Designing a minibinder for a Streptomyces short chain dehydrogenase

Target, a short chain dehydrogenase from Streptomyces: MFHCCRAVFPQMKRQNYGRILSFSSMSWRGNFGQVNYAAAKAGVVGMARTIALEGAPHGVTSNAIAPGLISTPMLSSMNDAARDKLASRVPMGHIGDPTDIAEAAAYLCSEAARYVTGVVLDVDGGISIGSALR

Starting binder: GKEELDRMRAALKSIVENAKSPEDLVRRYKEAFGEDAKYFEMQVAPIKIEYEGQPNAEERFLAHLKFIVHLQILTLEILRARQ

Folding the sequences together gives this model.
């Protein structure tokens, strides 16, 4: 979990302000062959939602982002054919950039997001919904 | 304000640049952020689970933690620019 101001939860309640952001994964809903990872990422969502309910009376929001396929050093080290095959699974036709995740994170951590809490925001180019629509 | 965001960004950049193991990264994060590190630390176990049983598990785990810190850096850059 990551928060956007320097405060632990008790201090956020005293301030009547806080932003807590967690990073989950598109696999939190389940993914073949990823039992342990999917369980762990679903746990992140459960924690984010519980904190959202506890923080709501105190002006504290808690949200999660579920990234899809994002360009990382690990993905960049794959051969081009393997990376292109992964990219072809994304409805938008390409893997995302870390900045795509950071933009969503910055919104959720902003004052403008004061009414947004307990949300799991998919930032994934549509991959979480596209596989079911073939 | 902006000065606090700049200090946080600098601390996060130092962590990414210098951390040599997952434990070293978590230790450096705790040193930089004190009690605020609690929320980052809660993510460590779920991320570690992803790599259990994989070849080069520790190296991949460290890379994943560095990526999370990199996302924090980018987020703070955007927030700073929008003040």
């Amino acid at each position: 979990m990551f928060h956007c101001c320097r405060a632990v939860f008790p201090q956020m309640k005293r301030q009547n302000y806080g932003r807590i952001l967690s990073f989950s994964s598109m696999s939190w809903r389940g993914n073949f062959g990823q039992v342990n990872y999917a369980a762990a990422k679903a746990g992140v969502v459960g924690m984010a939602r519980t904190i959202a309910l506890e923080g709501a009376p105190h002006g504290v929001t808690s949200n999660a982002i579920a990234p899809g396929l994002i360009s990382t050093p690990m993905l960049s080290s794959m051969n081009d054919a393997a990376r292109d095959k992964l990219a072809s699974r994304v409805p938008m036709g390409h893997i995302g950039d870390p900045t795509d995740i950071a933009e969503a994170a910055a919104y959720l951590c902003s004052e403008a997001a004061r009414y947004v809490t307990g949300v799991v925001l998919d930032v994934d180019g549509g991959i979480s919904i596209g596989s079911a629509l073939r | 304000g902006k000065e606090e965001l700049d200090r946080m960004r600098a601390a996060l950049k130092s962590i990414v640049e210098n951390a040599k193991s997952p434990e070293d990264l978590v230790r450096r994060y705790k040193e930089a952020f004190g009690e605020d590190a609690k929320y980052f630390e809660m993510q460590v176990a779920p991320i570690k689970i992803e790599y259990e049983g994989q070849p080069n598990a520790e190296e991949r785990f460290l890379a994943h933690l560095k990526f999370i810190v990199h996302l924090q850096i980018l987020t703070l850059e955007i927030l700073r620019a929008r003040q």

The structures and binding effects described here, however plausible, were computed and not measured.

1. The first candidate changed binder Ile78 to Thr in helix 4, where isoleucine rested against Ala102, Glu103 and Ala106 of a target helix. Computed binding went down, and the starting design remained the running best. Threonine lost Ala102, and binder Tyr39 lost several contacts too. A smaller, polar residue probably covered the alanines less well.

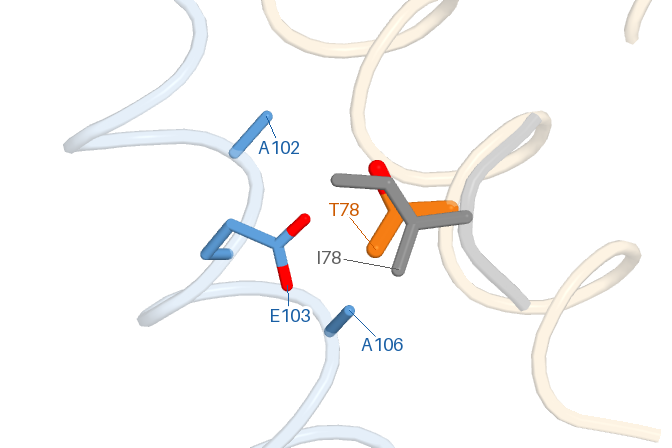
Ile78 to Thr near target Ala102, Glu103 and Ala106, with the old side chain gray, the new one orange and target residues blue. The close-ups each come from a single predicted structure, whose polar contacts are dashed; the description keeps to bonds found in a majority of the models.

2. Binder His64, in helix 4, had no consistent contact with the target. Changing His64 to Glu was expected to enhance affinity, and this became the running best. Glutamate formed a hydrogen bond with target Tyr37, a plausible source of the gain, while binder Met42 and Ile47 picked up target Met47 and Tyr37, respectively.

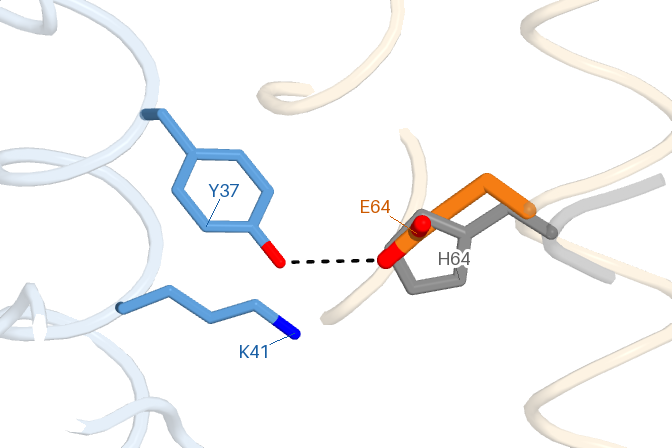
His64 to Glu, with target Tyr37 and Lys41.

3. Changing binder Glu64 to Asp shortened the side chain that bonded to target Tyr37. Computed binding held level, and glutamate stayed. Aspartate made no lasting contact, which suggested that the hydrogen bond alone did not explain the advantage over histidine.

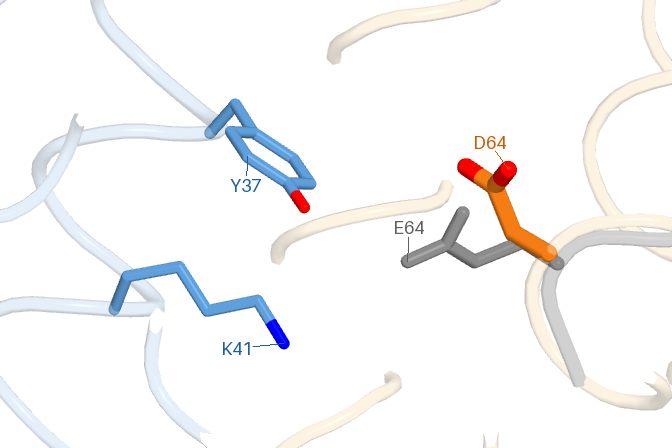
Glu64 to Asp beside target Tyr37 and Lys41.

4. In helix 3, binder Gln43 hydrogen-bonded to the backbone of target Met1 and Phe23 and touched Met1 and Val44. The substitution Gln43 to Ser was expected to leave affinity about the same and was not kept. Serine retained the bond to Met1, so a small polar group apparently sufficed.

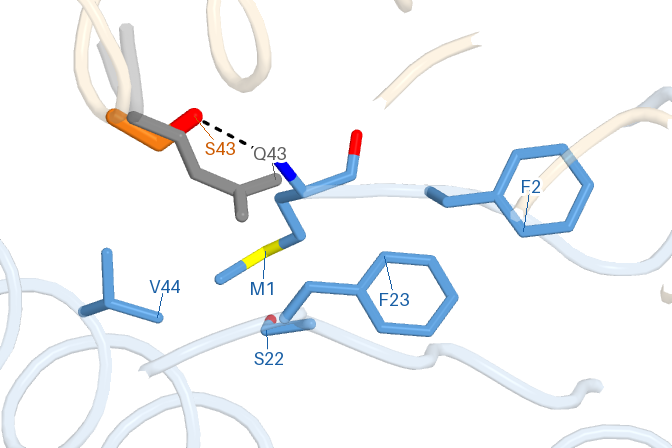
Gln43 to Ser, with target Met1, Phe2, Ser22, Phe23 and Val44.

5. Changing binder Gln43 to Ile placed a branched hydrocarbon where the amide had bonded to target Met1 and Phe23. This candidate underperformed in silico and was dropped. Isoleucine only grazed Met1 and Val44, and its inability to hydrogen-bond probably left target backbone groups without a partner.

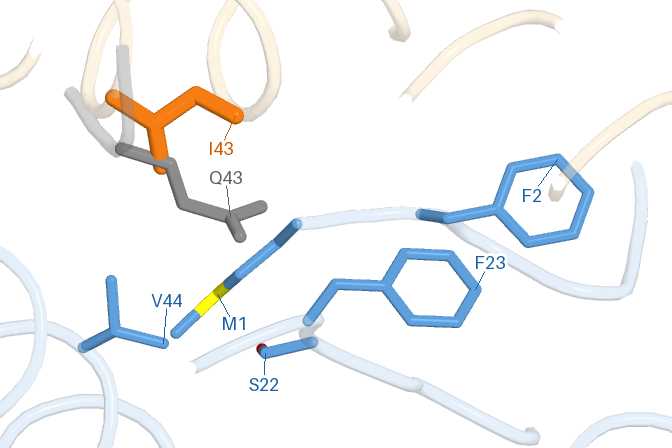
Gln43 to Ile among target Met1, Phe2, Ser22, Phe23 and Val44.

6. Binder Glu35, in helix 3, lay against Val8 in a target loop. With Glu35 to Arg, computed binding hardly moved, and the running best stood. Arginine only brushed the valine, and the sign of the charge seemed unimportant beside this nonpolar neighbor.

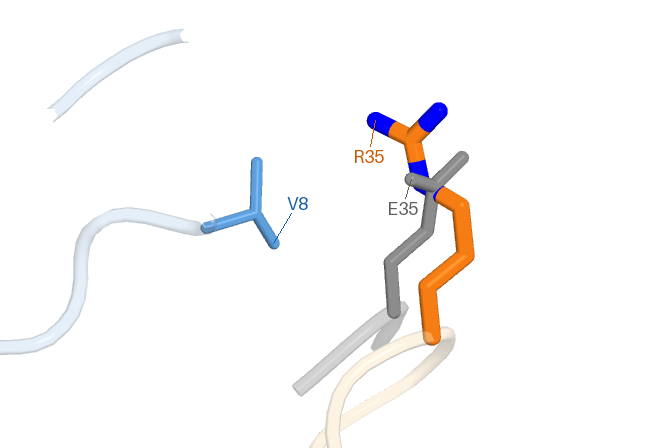
Glu35 to Arg next to target Val8.

7. The substitution Pro46 to Phe replaced a residue of binder helix 3 that touched target Ala40. The candidate was expected to be a stronger binder and took over as the running best. The ring lay across target Gly43, Val44 and Met47, where glycine's lack of a side chain probably left room for broad hydrophobic contact. Removing proline may also have steadied the helix. Binder Glu64 lost its bond to target Tyr37.

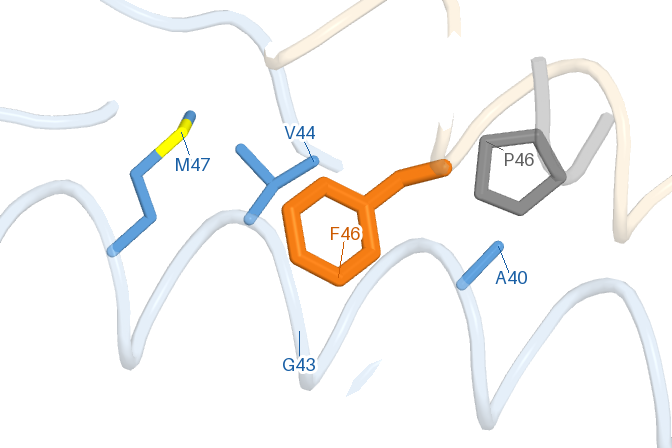
Pro46 to Phe, with target Ala40, Gly43, Val44 and Met47.

8. Binder Lys38, in helix 3, made no regular target contact. Changing Lys38 to Ile neither raised nor lowered computed binding appreciably, so lysine stayed. Isoleucine reached target Val8, but this added nonpolar contact evidently counted for little.

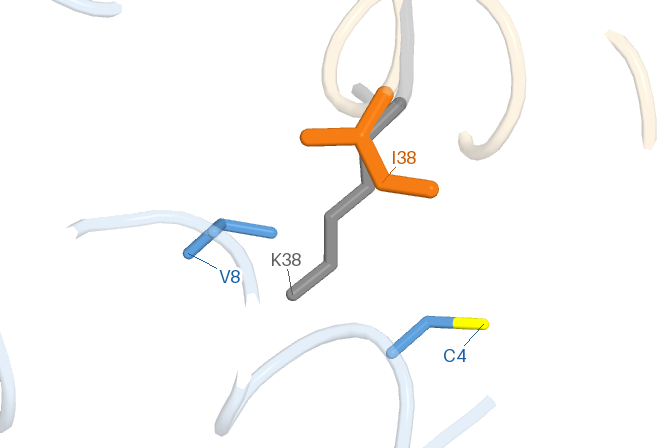
Lys38 to Ile near target Cys4 and Val8.

9. In helix 1, binder Leu5 also lacked a consistent partner. The Leu5 to Ile candidate performed like the running best in silico and was set aside. Isoleucine met target Phe2, while binder Asp36 lost contacts with target Arg6 and Val8, perhaps offsetting any gain.

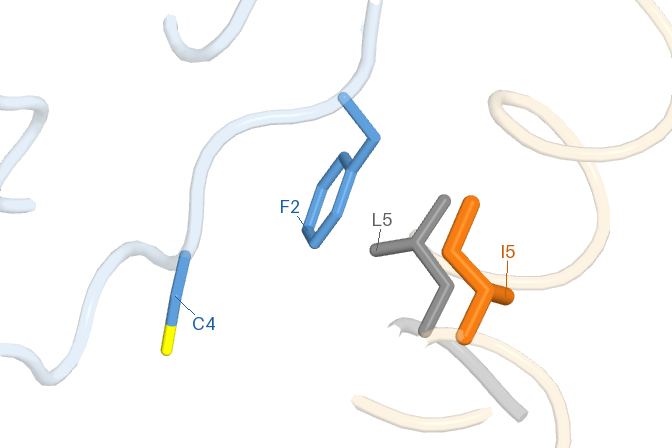
Leu5 to Ile, with target Phe2 and Cys4.

10. Changing binder Glu4 to Val removed a helix 1 residue that touched target Arg6 and formed a salt bridge with it. Predicted affinity was essentially unchanged, and glutamate was retained. Valine did not engage the target. The bridge was apparently dispensable, as ion pairs often are when water competes for the charges.

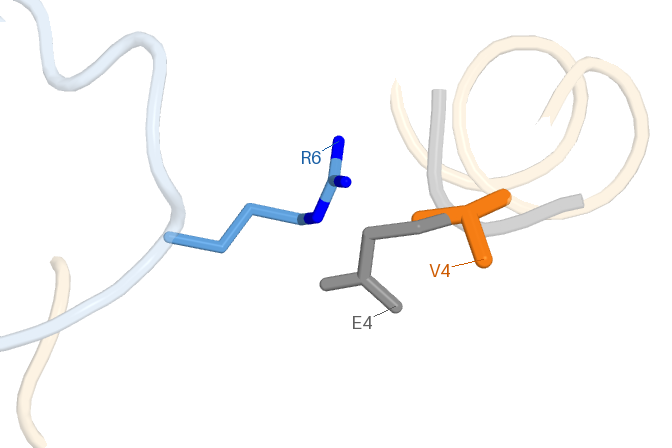
Glu4 to Val beside target Arg6.

11. Binder Ile49, in helix 3, hydrogen-bonded through its backbone to target Asn36. With Ile49 to Pro, the design was expected to be a weaker binder and was discarded. Proline made no lasting contact, and two interactions disappeared nearby: binder Phe46 with target Val44, and binder Glu50 with target Lys41. Lacking a backbone NH, proline may have distorted this stretch of helix.

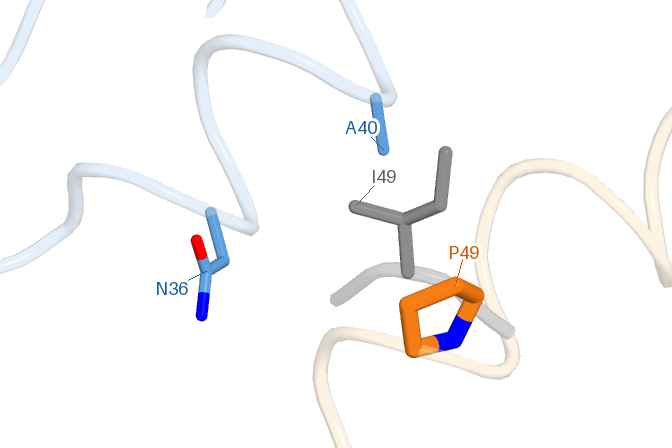
Ile49 to Pro, with target Asn36 and Ala40.

12. In helix 4, binder Leu76 leaned on target Phe2. Changing Leu76 to Ile left computed binding much as it was, so leucine stayed. Isoleucine kept the same contact, suggesting that either hydrophobic shape served.

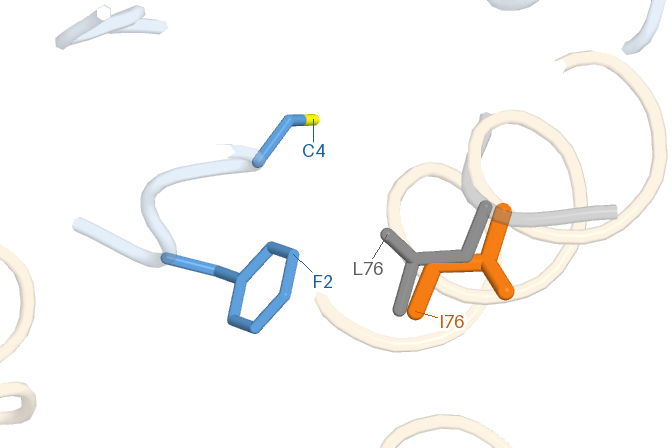
Leu76 to Ile near target Phe2 and Cys4.

13. The substitution Glu64 to Asp was tried again, now with binder Phe46 present and the glutamate forming a salt bridge to target Lys41. Computed binding went down, and the running best was unchanged. Aspartate again found no regular partner, and binder Ile68 lost target Phe23. The shorter acid probably could not reach the lysine, a cost that arose only once the bridge existed.

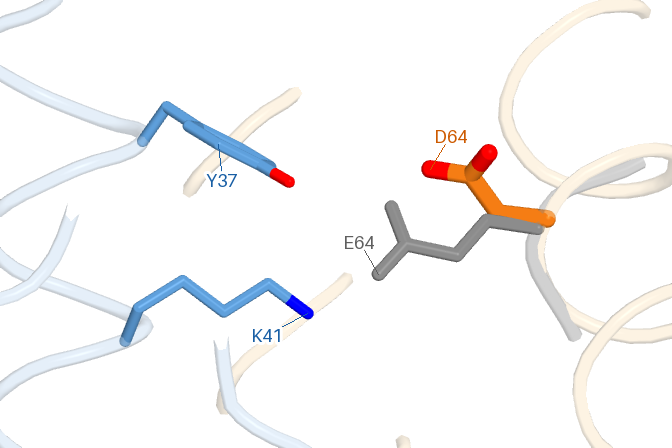
Glu64 to Asp, with target Tyr37 and Lys41.

14. Binder Gln43 now touched target Met1 and hydrogen-bonded to the backbone of Phe23, in a target strand. Changing Gln43 to Met was expected to reduce affinity, and glutamine remained. Methionine kept the Met1 contact but not the bond, and binder Ile68 lost target Phe23. Taken with serine and isoleucine, this suggested that hydrogen bonding mattered more here than size.

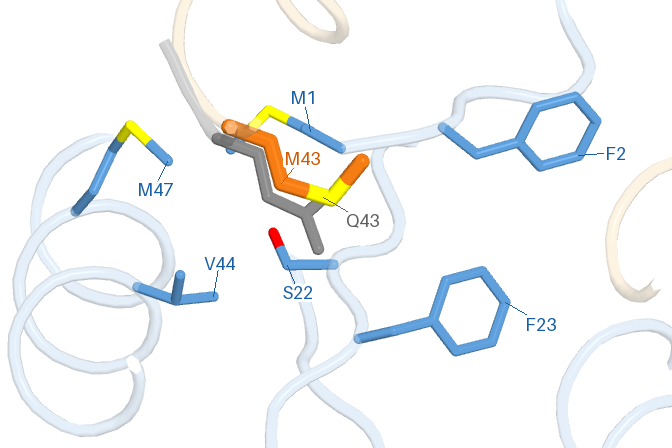
Gln43 to Met among target Met1, Phe2, Ser22, Phe23, Val44 and Met47.

15. Changing binder Ile78 to Ala trimmed the side chain covering target Ala102, Glu103 and Ala106. The candidate underperformed in silico and was not adopted. Alanine scarcely reached those residues, and new contacts from binder Leu74, Leu79 and Arg82 did not compensate. As with threonine, lost hydrophobic bulk was the likely cause.

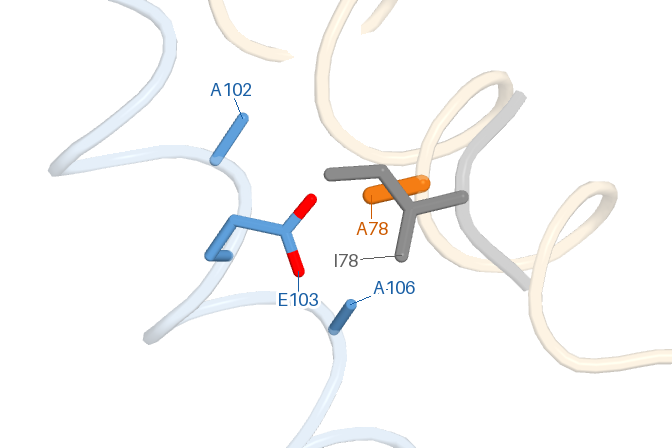
Ile78 to Ala, with target Ala102, Glu103 and Ala106.

16. Binder Leu71, in helix 4, nestled against target Phe23, Pro98 and Ile101. For Leu71 to Ile, computed binding stayed about even, and leucine was kept. Isoleucine held all three contacts, so this hydrophobic patch seemed to accept either branching pattern.

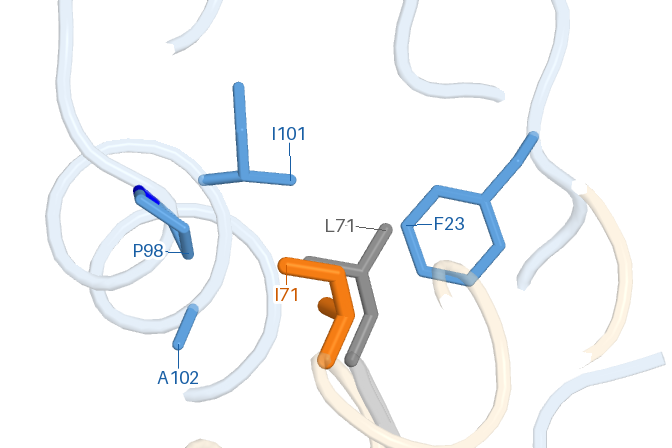
Leu71 to Ile near target Phe23, Pro98, Ile101 and Ala102.

17. Binder Glu52, in a loop, hydrogen-bonded through its backbone to target Asn36. The substitution Glu52 to Lys made little difference in silico and was not carried forward. Lysine preserved the bond, probably because a main-chain interaction depends little on side-chain charge.

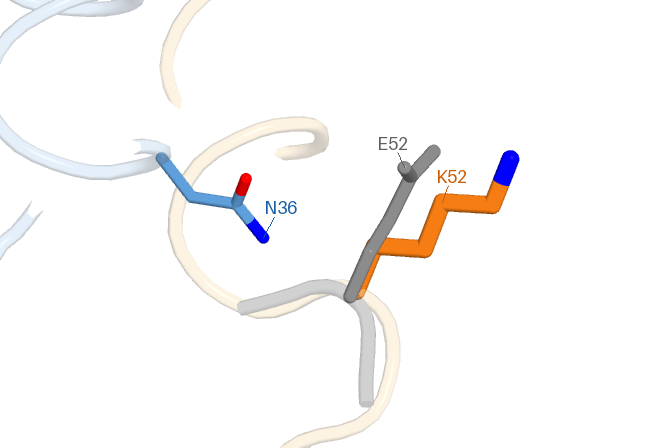
Glu52 to Lys beside target Asn36.

18. In helix 3, binder Glu50 touched target Tyr37 and Ala40 and formed a salt bridge with Lys41. Changing Glu50 to Gly sent computed binding up, making this the running best. Glycine only skimmed target Asn36, Tyr37 and Ala40, while binder Tyr51 gained contact with Tyr37 and binder Ile49 lost its bond to Asn36. Extra room or flexibility may have let the tyrosines meet, but the contacts did not fully explain the gain.

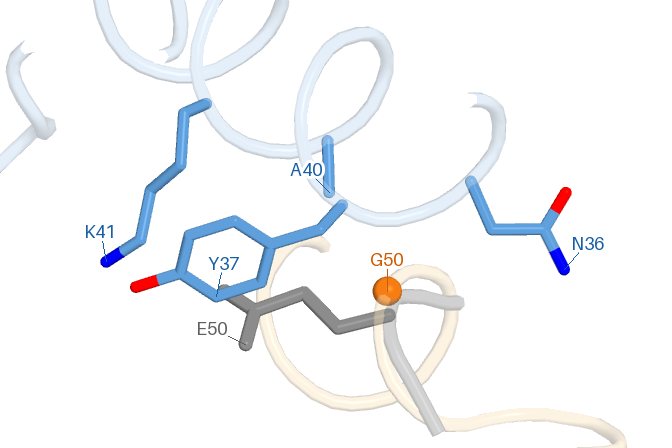
Glu50 to Gly, with target Asn36, Tyr37, Ala40 and Lys41.

The best design overall combined His64 to Glu, Pro46 to Phe and Glu50 to Gly. It was expected to be a far stronger binder than the starting design, and its interface was predicted with confidence.

Final binder: GKEELDRMRAALKSIVENAKSPEDLVRRYKEAFGEDAKYFEMQVAFIKIGYEGQPNAEERFLAELKFIVHLQILTLEILRARQ

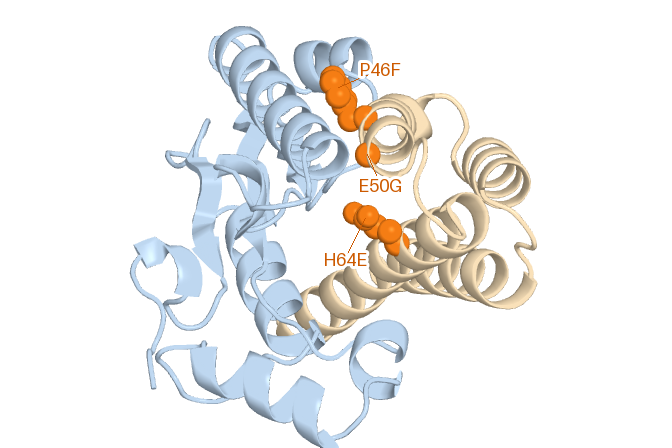
The whole final complex, with the target pale blue, the binder pale orange and side chains differing from the start as orange spheres.

The predictions favored broad hydrophobic contact from two binder helices. In helix 3, Phe46 covered target Gly43, Val44 and Met47, and Tyr39, never varied, touched target Val8, Phe9, Met12, Ile20 and Ile51. In helix 4, binder Phe67, Ile68, Leu71, Leu74, Thr75, Ile78 and Leu79 spanned target Phe23, Pro98 and the adjoining helix. Leucine or isoleucine served at binder positions 71 and 76, while position 78 favored isoleucine's bulk.

The modelled polar preferences were a hydrogen-bonding side chain at binder position 43, facing target backbone, and an acid long enough to reach target Lys41 from position 64. Glycine was preferred to glutamate at position 50, and charge mattered little at positions 4, 35, 38 and 52. The predictions argued against nonpolar residues at 43, proline at 49, smaller residues at 78 and, with the Lys41 bridge in place, aspartate at 64.